Mutating a nanobody against the S1 motif domain of exoribonuclease 2

The surface this nanobody covers on the S1 motif domain of Vibrio vulnificus exoribonuclease 2 is built mostly from strands, with some helix and loop residues. It mixes hydrophobic side chains with acidic and basic ones.

Target sequence: QTLFTGEIFDINRAGMRIRLLENGAAAFIPGSLIIDNKERIECNGDLGTVSIDKEVVYKLGDVLEVVLADVNQENRSLVAKPT

Starting nanobody: QVQLVESGGGSVQAGGSLRLSCAASGKTSSVFTYGWFRQAPGKEREGVAALGTRSGNTYYADSVKGRFTVSLDNAKNTVYLQMNSLKPEDTALYYCAARNRGTIDYLEPETYSYWGQGTQVTVSA

Every structure and outcome here is a computed prediction, with no affinity measurement behind it. Residues are numbered sequentially along each chain, not by an antibody scheme. Each step mutates the incumbent, the best design so far, and is judged against it. The first incumbent is the starting nanobody, which cannot be placed reliably on the target.

1. Q: What does S29->E, which adds a negative charge to the binder's CDR1, do?
A: It is predicted to be harmless, making no real difference. Neither version has a dependable pose from which to read contacts, and the starting design remains the incumbent.

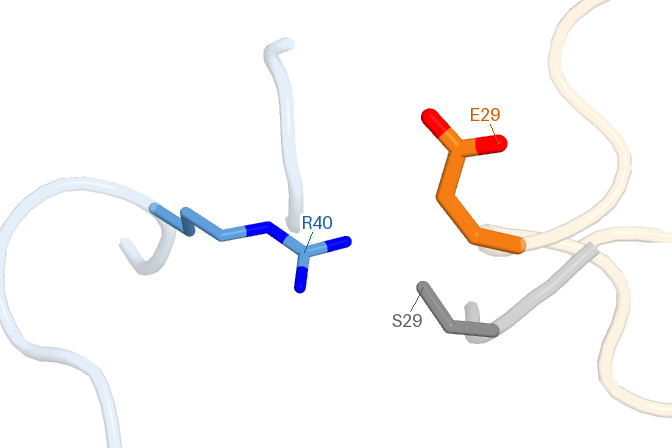
S29->E near target R40, with the old side chain in gray, the new one in orange and target residues in blue. Only one of the repeated predictions is pictured each time, with dashes for its possible hydrogen bonds; the text follows the consensus of the predictions, so the two can differ.

2. Q: How does I104->D, from a branched hydrocarbon to a short acid in CDR3, fare?
A: The mutation is predicted to be harmful and is dropped. The binder's placement is uncertain before and after, so contacts cannot tell whether lost bulk or added charge matters.

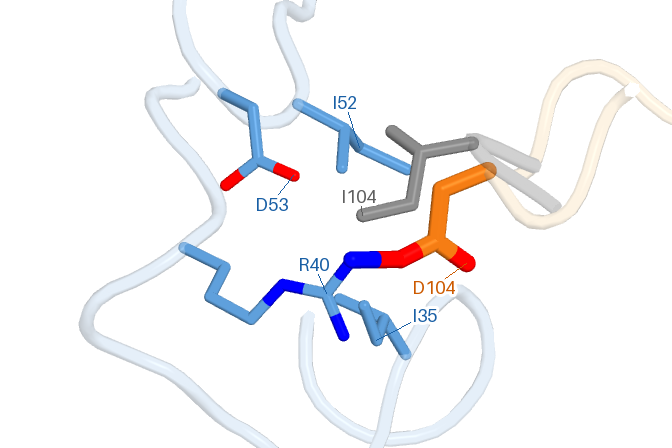
I104->D with target I35, R40, I52 and D53, the old binder overlaid on the new pose.

3. Q: What follows when R101->D reverses a charge in CDR3?
A: Harm is predicted, and the binder keeps R101. Aspartate gives up both the reach and the positive charge of arginine, but no reliable pose shows which counts.

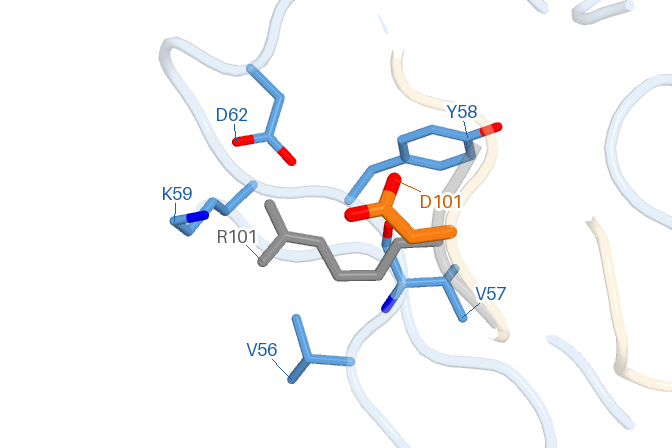
R101->D beside target V56, V57, Y58, K59 and D62.

4. Q: What is the effect of R54->E + Y59->K + N100->W?
A: Together they are predicted to be harmful, and none is kept. Two charge changes in CDR2 arrive with a bulky ring in CDR3, and the cost cannot be assigned to any one of them.

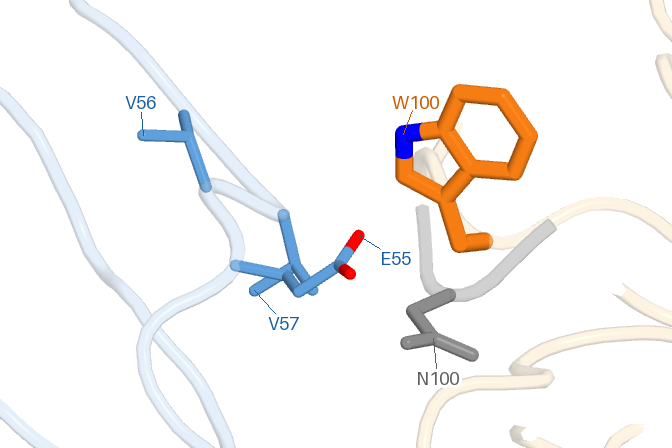
N100->W beside target E55, V56 and V57.

5. Q: How does the hydrophobic substitution R101->L in CDR3 compare with the incumbent?
A: Leucine is predicted to be harmful, so arginine stays. The pose is still unsettled, but since a neutral replacement also loses, the trouble in step 3 probably goes beyond the added negative charge.

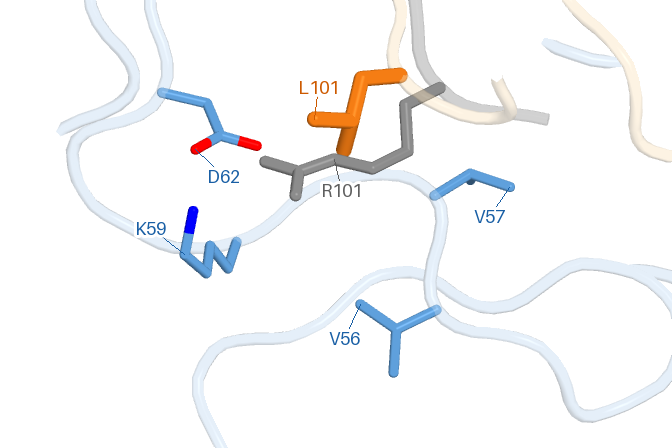
R101->L with target V56, V57, K59 and D62.

6. Q: What happens when S30->A removes a hydroxyl from CDR1?
A: The change is predicted to be harmless, though it brings no gain and is not carried forward. The hydroxyl appears dispensable in this design, whose placement remains uncertain.

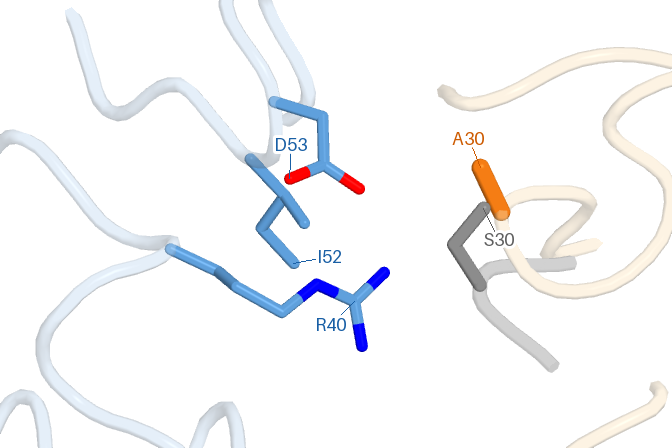
S30->A near target R40, I52 and D53.

7. Q: What comes of S30->D + R101->V + I104->L, spanning CDR1 and CDR3?
A: This set is predicted to be harmful and is discarded. There are no trustworthy contacts to compare. Losing the binder's R101 is a plausible cause, given steps 3 and 5, but the other mutations may contribute.

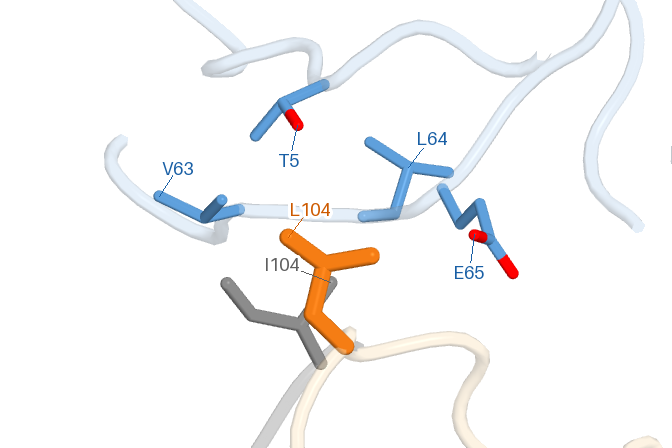
I104->L with target T5, V63, L64 and E65.

8. Q: How does CDR3 respond to N100->I + R101->Y + Y106->A?
A: The combination is predicted to be harmful, leaving the incumbent in place. The loop loses an amide and a positive charge, and gains an aromatic ring at one position while losing one at another. No dependable pose emerges to explain the result.

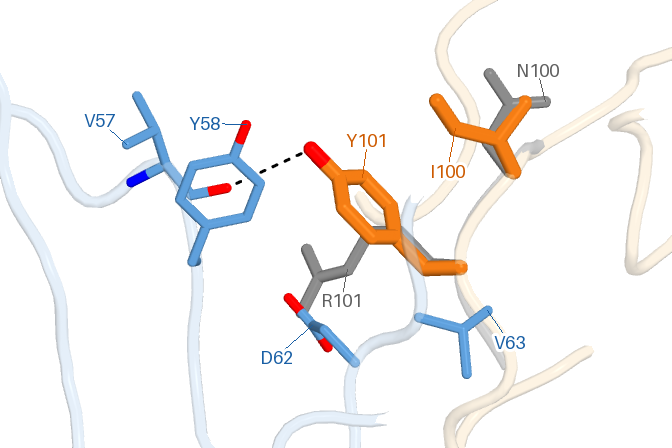
N100->I + R101->Y with target V57, Y58, D62 and V63, the old binder overlaid on the new pose.

9. Q: What does S30->A + R101->K + Y106->V do?
A: It is predicted to be harmful and is set aside. S30->A alone makes no difference, which casts suspicion on the CDR3 mutations. Lysine may be a poor substitute for arginine, or the tyrosine may be missed; the uncertain pose settles neither idea.

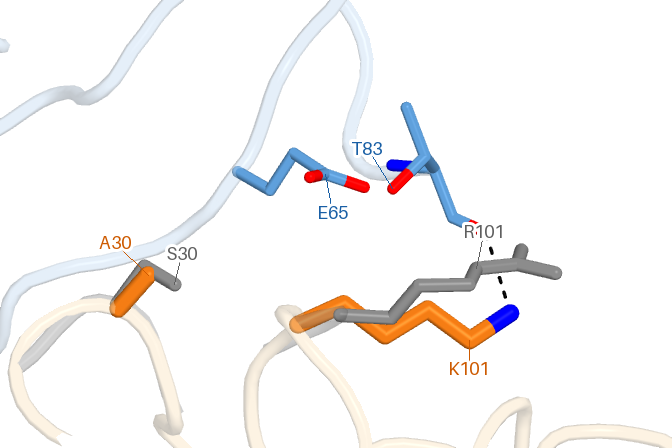
S30->A + R101->K with target E65 and T83, the old binder overlaid on the new pose.

10. Q: What is the outcome of T103->H, which puts an imidazole ring into CDR3?
A: Histidine is predicted to be harmful here, and the smaller threonine stays. Neither design is placed well enough to supply a structural reason.

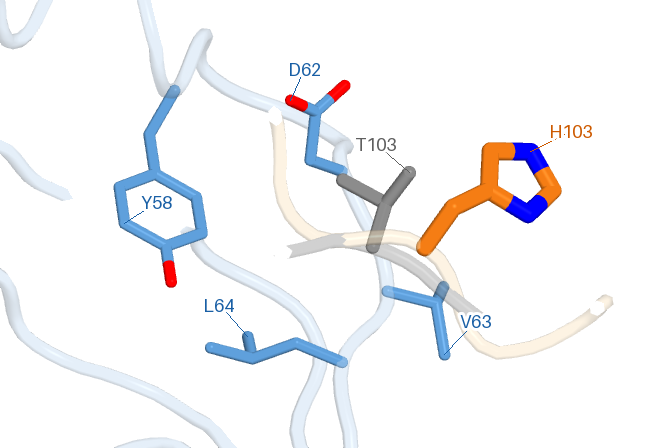
T103->H near target Y58, D62, V63 and L64.

11. Q: How does R101->E, with a longer acid than aspartate, fare?
A: It too is predicted to be harmful and is dropped. Contacts remain unreadable, but aspartate, leucine and glutamate each lose on their own, suggesting that arginine offers something they all lack.

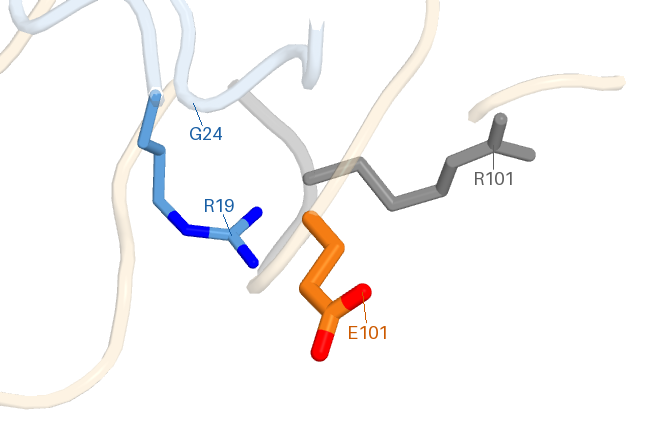
R101->E with target R19 and G24, the old binder overlaid on the new pose.

12. Q: What happens when I104->K puts a long, basic side chain into CDR3?
A: The mutation is predicted to be helpful, and this variant becomes the incumbent. A credible pose now appears: binder K104 lies against target strand residues V63, L64 and E65 and forms a main-chain hydrogen bond with V63. Lysine's hydrocarbon stem may suit the valine and leucine while its charge complements E65, although no salt bridge is seen. That reading also fits the predicted harm from aspartate in step 2.

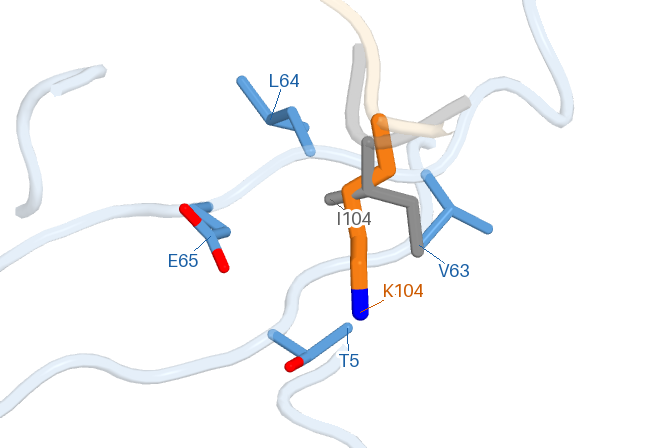
I104->K with target T5, V63, L64 and E65.

13. Q: What does F32->L, from an aromatic to an aliphatic side chain in CDR1, do?
A: On this incumbent it is predicted to be harmful and is not kept. Binder F32 rests against target I52, V57 and Y58, a largely hydrophobic patch. With leucine the binder can no longer be placed reliably, perhaps because this design depends on the ring's broader coverage.

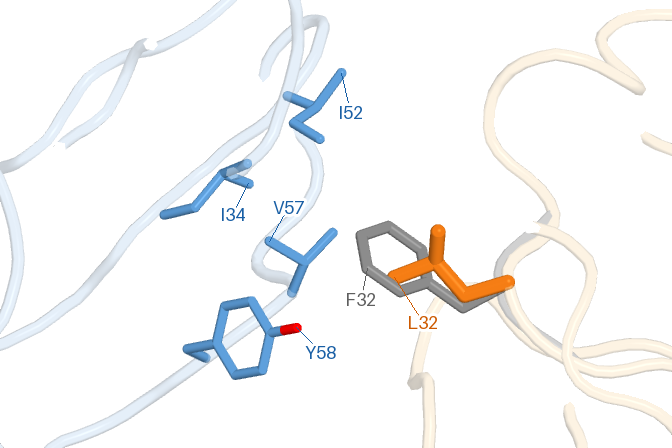
F32->L with target I34, I52, V57 and Y58, the variant overlaid on the earlier design's pose.

14. Q: What is the effect of F32->L + S55->A + D105->E, one mutation in each CDR?
A: The set is predicted to be very helpful, and all three enter the incumbent. Binder L32 touches target V57 and Y58 but lacks phenylalanine's contact with I52. A55 keeps serine's contact with target T83 and adds main-chain hydrogen bonds to P82 and T83. Binder position 105 has no stable partner with either acid. Elsewhere, binder K27 gains a salt bridge to target E55, S29 a hydrogen bond to D53, and R54 a contact with I34. Meanwhile binder T103 parts from target D62, K104 parts from E65, and Y106 loses its hydrogen bond to E65. The binder seems to settle differently. Since F32->L alone is predicted to be harmful, its companions evidently matter, but their shares cannot be separated.

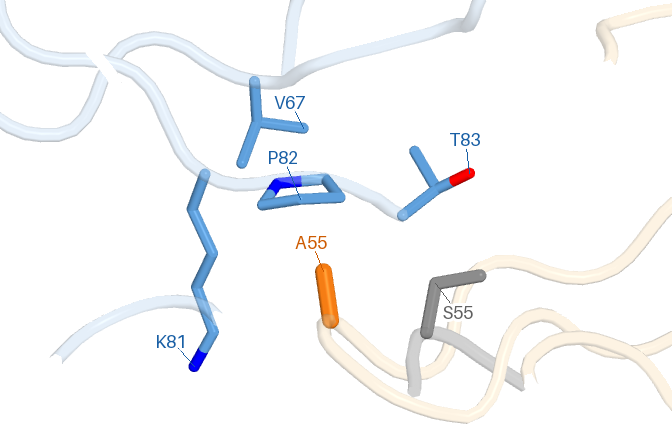
S55->A with target V67, K81, P82 and T83.

15. Q: How does N57->H + R101->K + Y106->D, in CDR2 and CDR3, fare?
A: It is predicted to be very harmful, and the incumbent stands. Binder R101 lies along target V57 and K59 and forms a salt bridge with D62, despite the nearby positive charge of K59; the shorter lysine only grazes V57. Binder Y106 rests on target E65 and hydrogen-bonds to T83, whereas aspartate loses both interactions and sets a negative charge beside E65. Binder H57 keeps asparagine's contact with target T83 and adds L3. Elsewhere, binder R54 lets go of T83, and K104 trades target T5 for E65. The lost salt bridge and the neighboring acids are likely costs, though neither is tested alone.

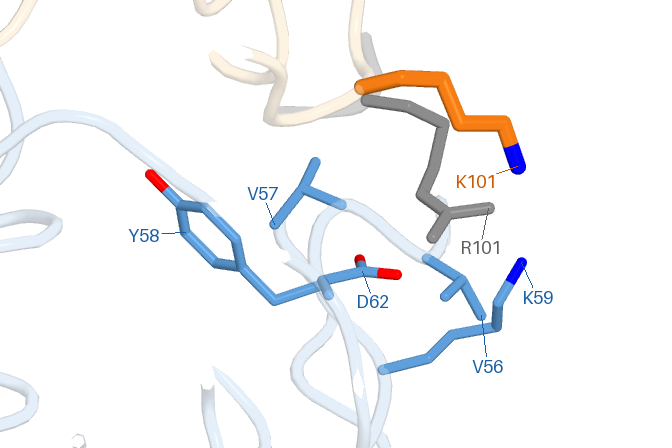
R101->K beside target V56, V57, Y58, K59 and D62.

16. Q: What comes of S29->D + R54->K + A55->M, in CDR1 and CDR2?
A: These mutations are predicted to be severely harmful and are discarded. In the incumbent, S29 hydrogen-bonds to target R40 and D53. Binder R54 touches target I34, P82 and T83 and bonds to the backbones of I34 and T83, while A55 pairs its main chain with P82 and T83. The variant has no dependable pose. Aspartate might repel D53, lysine might miss arginine's hydrogen bond to I34, or methionine might crowd the closely paired backbones.

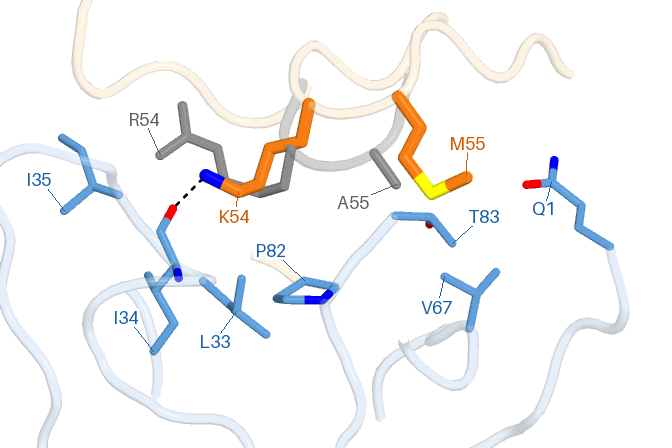
R54->K + A55->M with target residues including I34, V67, P82 and T83.

17. Q: What happens when G102->A + T103->I + K104->I makes CDR3 more hydrophobic?
A: Great harm is predicted, so the incumbent is unchanged. Before mutation, binder G102 and K104 form main-chain hydrogen bonds with target V57 and V63 respectively, K104 also touches T5, and T103 brushes V63. Afterward the binder's placement is uncertain. Undoing step 12 probably contributes, and alanine may restrict a backbone shape that glycine allows, but the effects are not isolated.

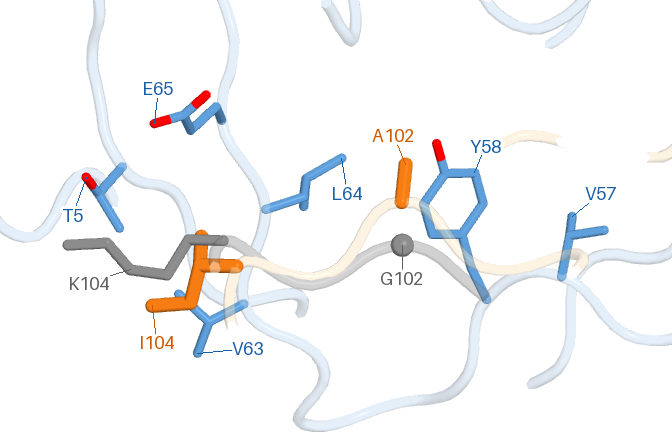
G102->A + K104->I with target T5, V57, Y58, V63, L64 and E65.

18. Q: What does T33->A, which trims a CDR1 side chain to a methyl group, do?
A: It is predicted to be very helpful and is carried forward. Neither residue makes a lasting contact with the target, and binder R54 loses its main-chain hydrogen bond and packing with target T83, so the contacts do not explain the gain. An indirect effect on the binder's loop shape is one possibility.

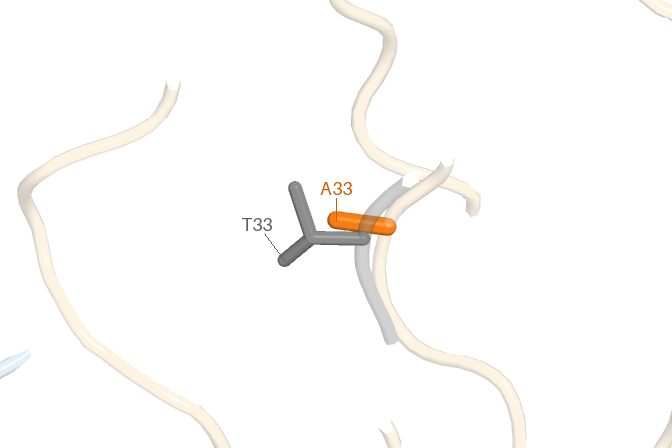
T33->A, with no target residue near enough to be drawn.

The best design overall is that of step 18, carrying F32->L + T33->A + S55->A + I104->K + D105->E. It is predicted to be far better than the start, and its interface is modelled with confidence.

Final nanobody: QVQLVESGGGSVQAGGSLRLSCAASGKTSSVLAYGWFRQAPGKEREGVAALGTRAGNTYYADSVKGRFTVSLDNAKNTVYLQMNSLKPEDTALYYCAARNRGTKEYLEPETYSYWGQGTQVTVSA

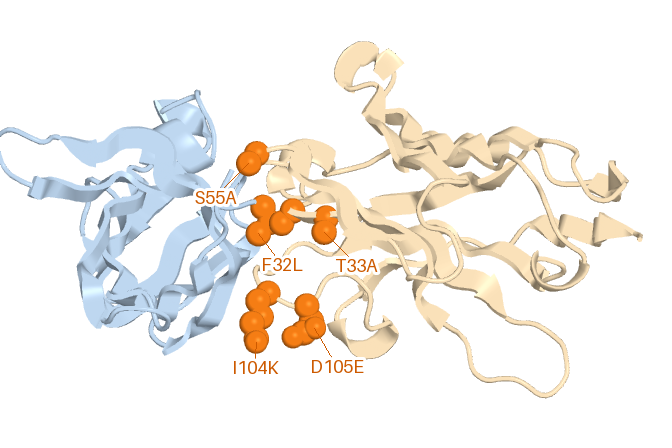
The whole final complex, with the target in pale blue, the binder in pale orange and side chains that differ from the start as orange spheres.

Against this target, the predictions favor a CDR3 with long, basic side chains along the strands. Arginine at binder position 101 has the broadest support: it covers target V57 and K59 and pairs with D62, and every variant replacing it loses, although lysine, valine and tyrosine appear only alongside other mutations. At 104, lysine is favored over isoleucine or aspartate and ends up against target E65. Binder G102 supplies a main-chain bond to target V57, while N100 and Y106 hydrogen-bond to E55 and T83 respectively.

In CDR2, the favored design holds the target's C-terminal end with small residues, A55 and G56, that bond through their backbones. Around them, binder R54 reaches target I34 and P82, N57 bonds to Q1, and Y59 bonds to E65 and T83. In CDR1, it places a hydrophobic residue at 32 against target V57 and Y58, with leucine succeeding only alongside other changes. Binder K27 offers a positive charge to target E55, and S29 a hydrogen bond to D53. Alanine is strongly favored over threonine at 33, even without a target partner.

The predictions argue against acids at binder positions 101 and 104 and histidine at 103. With less certainty, because the evidence comes from combined mutations, they also discourage an acid at 106 beside target E65, a bulky residue at 55, and a more hydrophobic stretch from 102 to 104.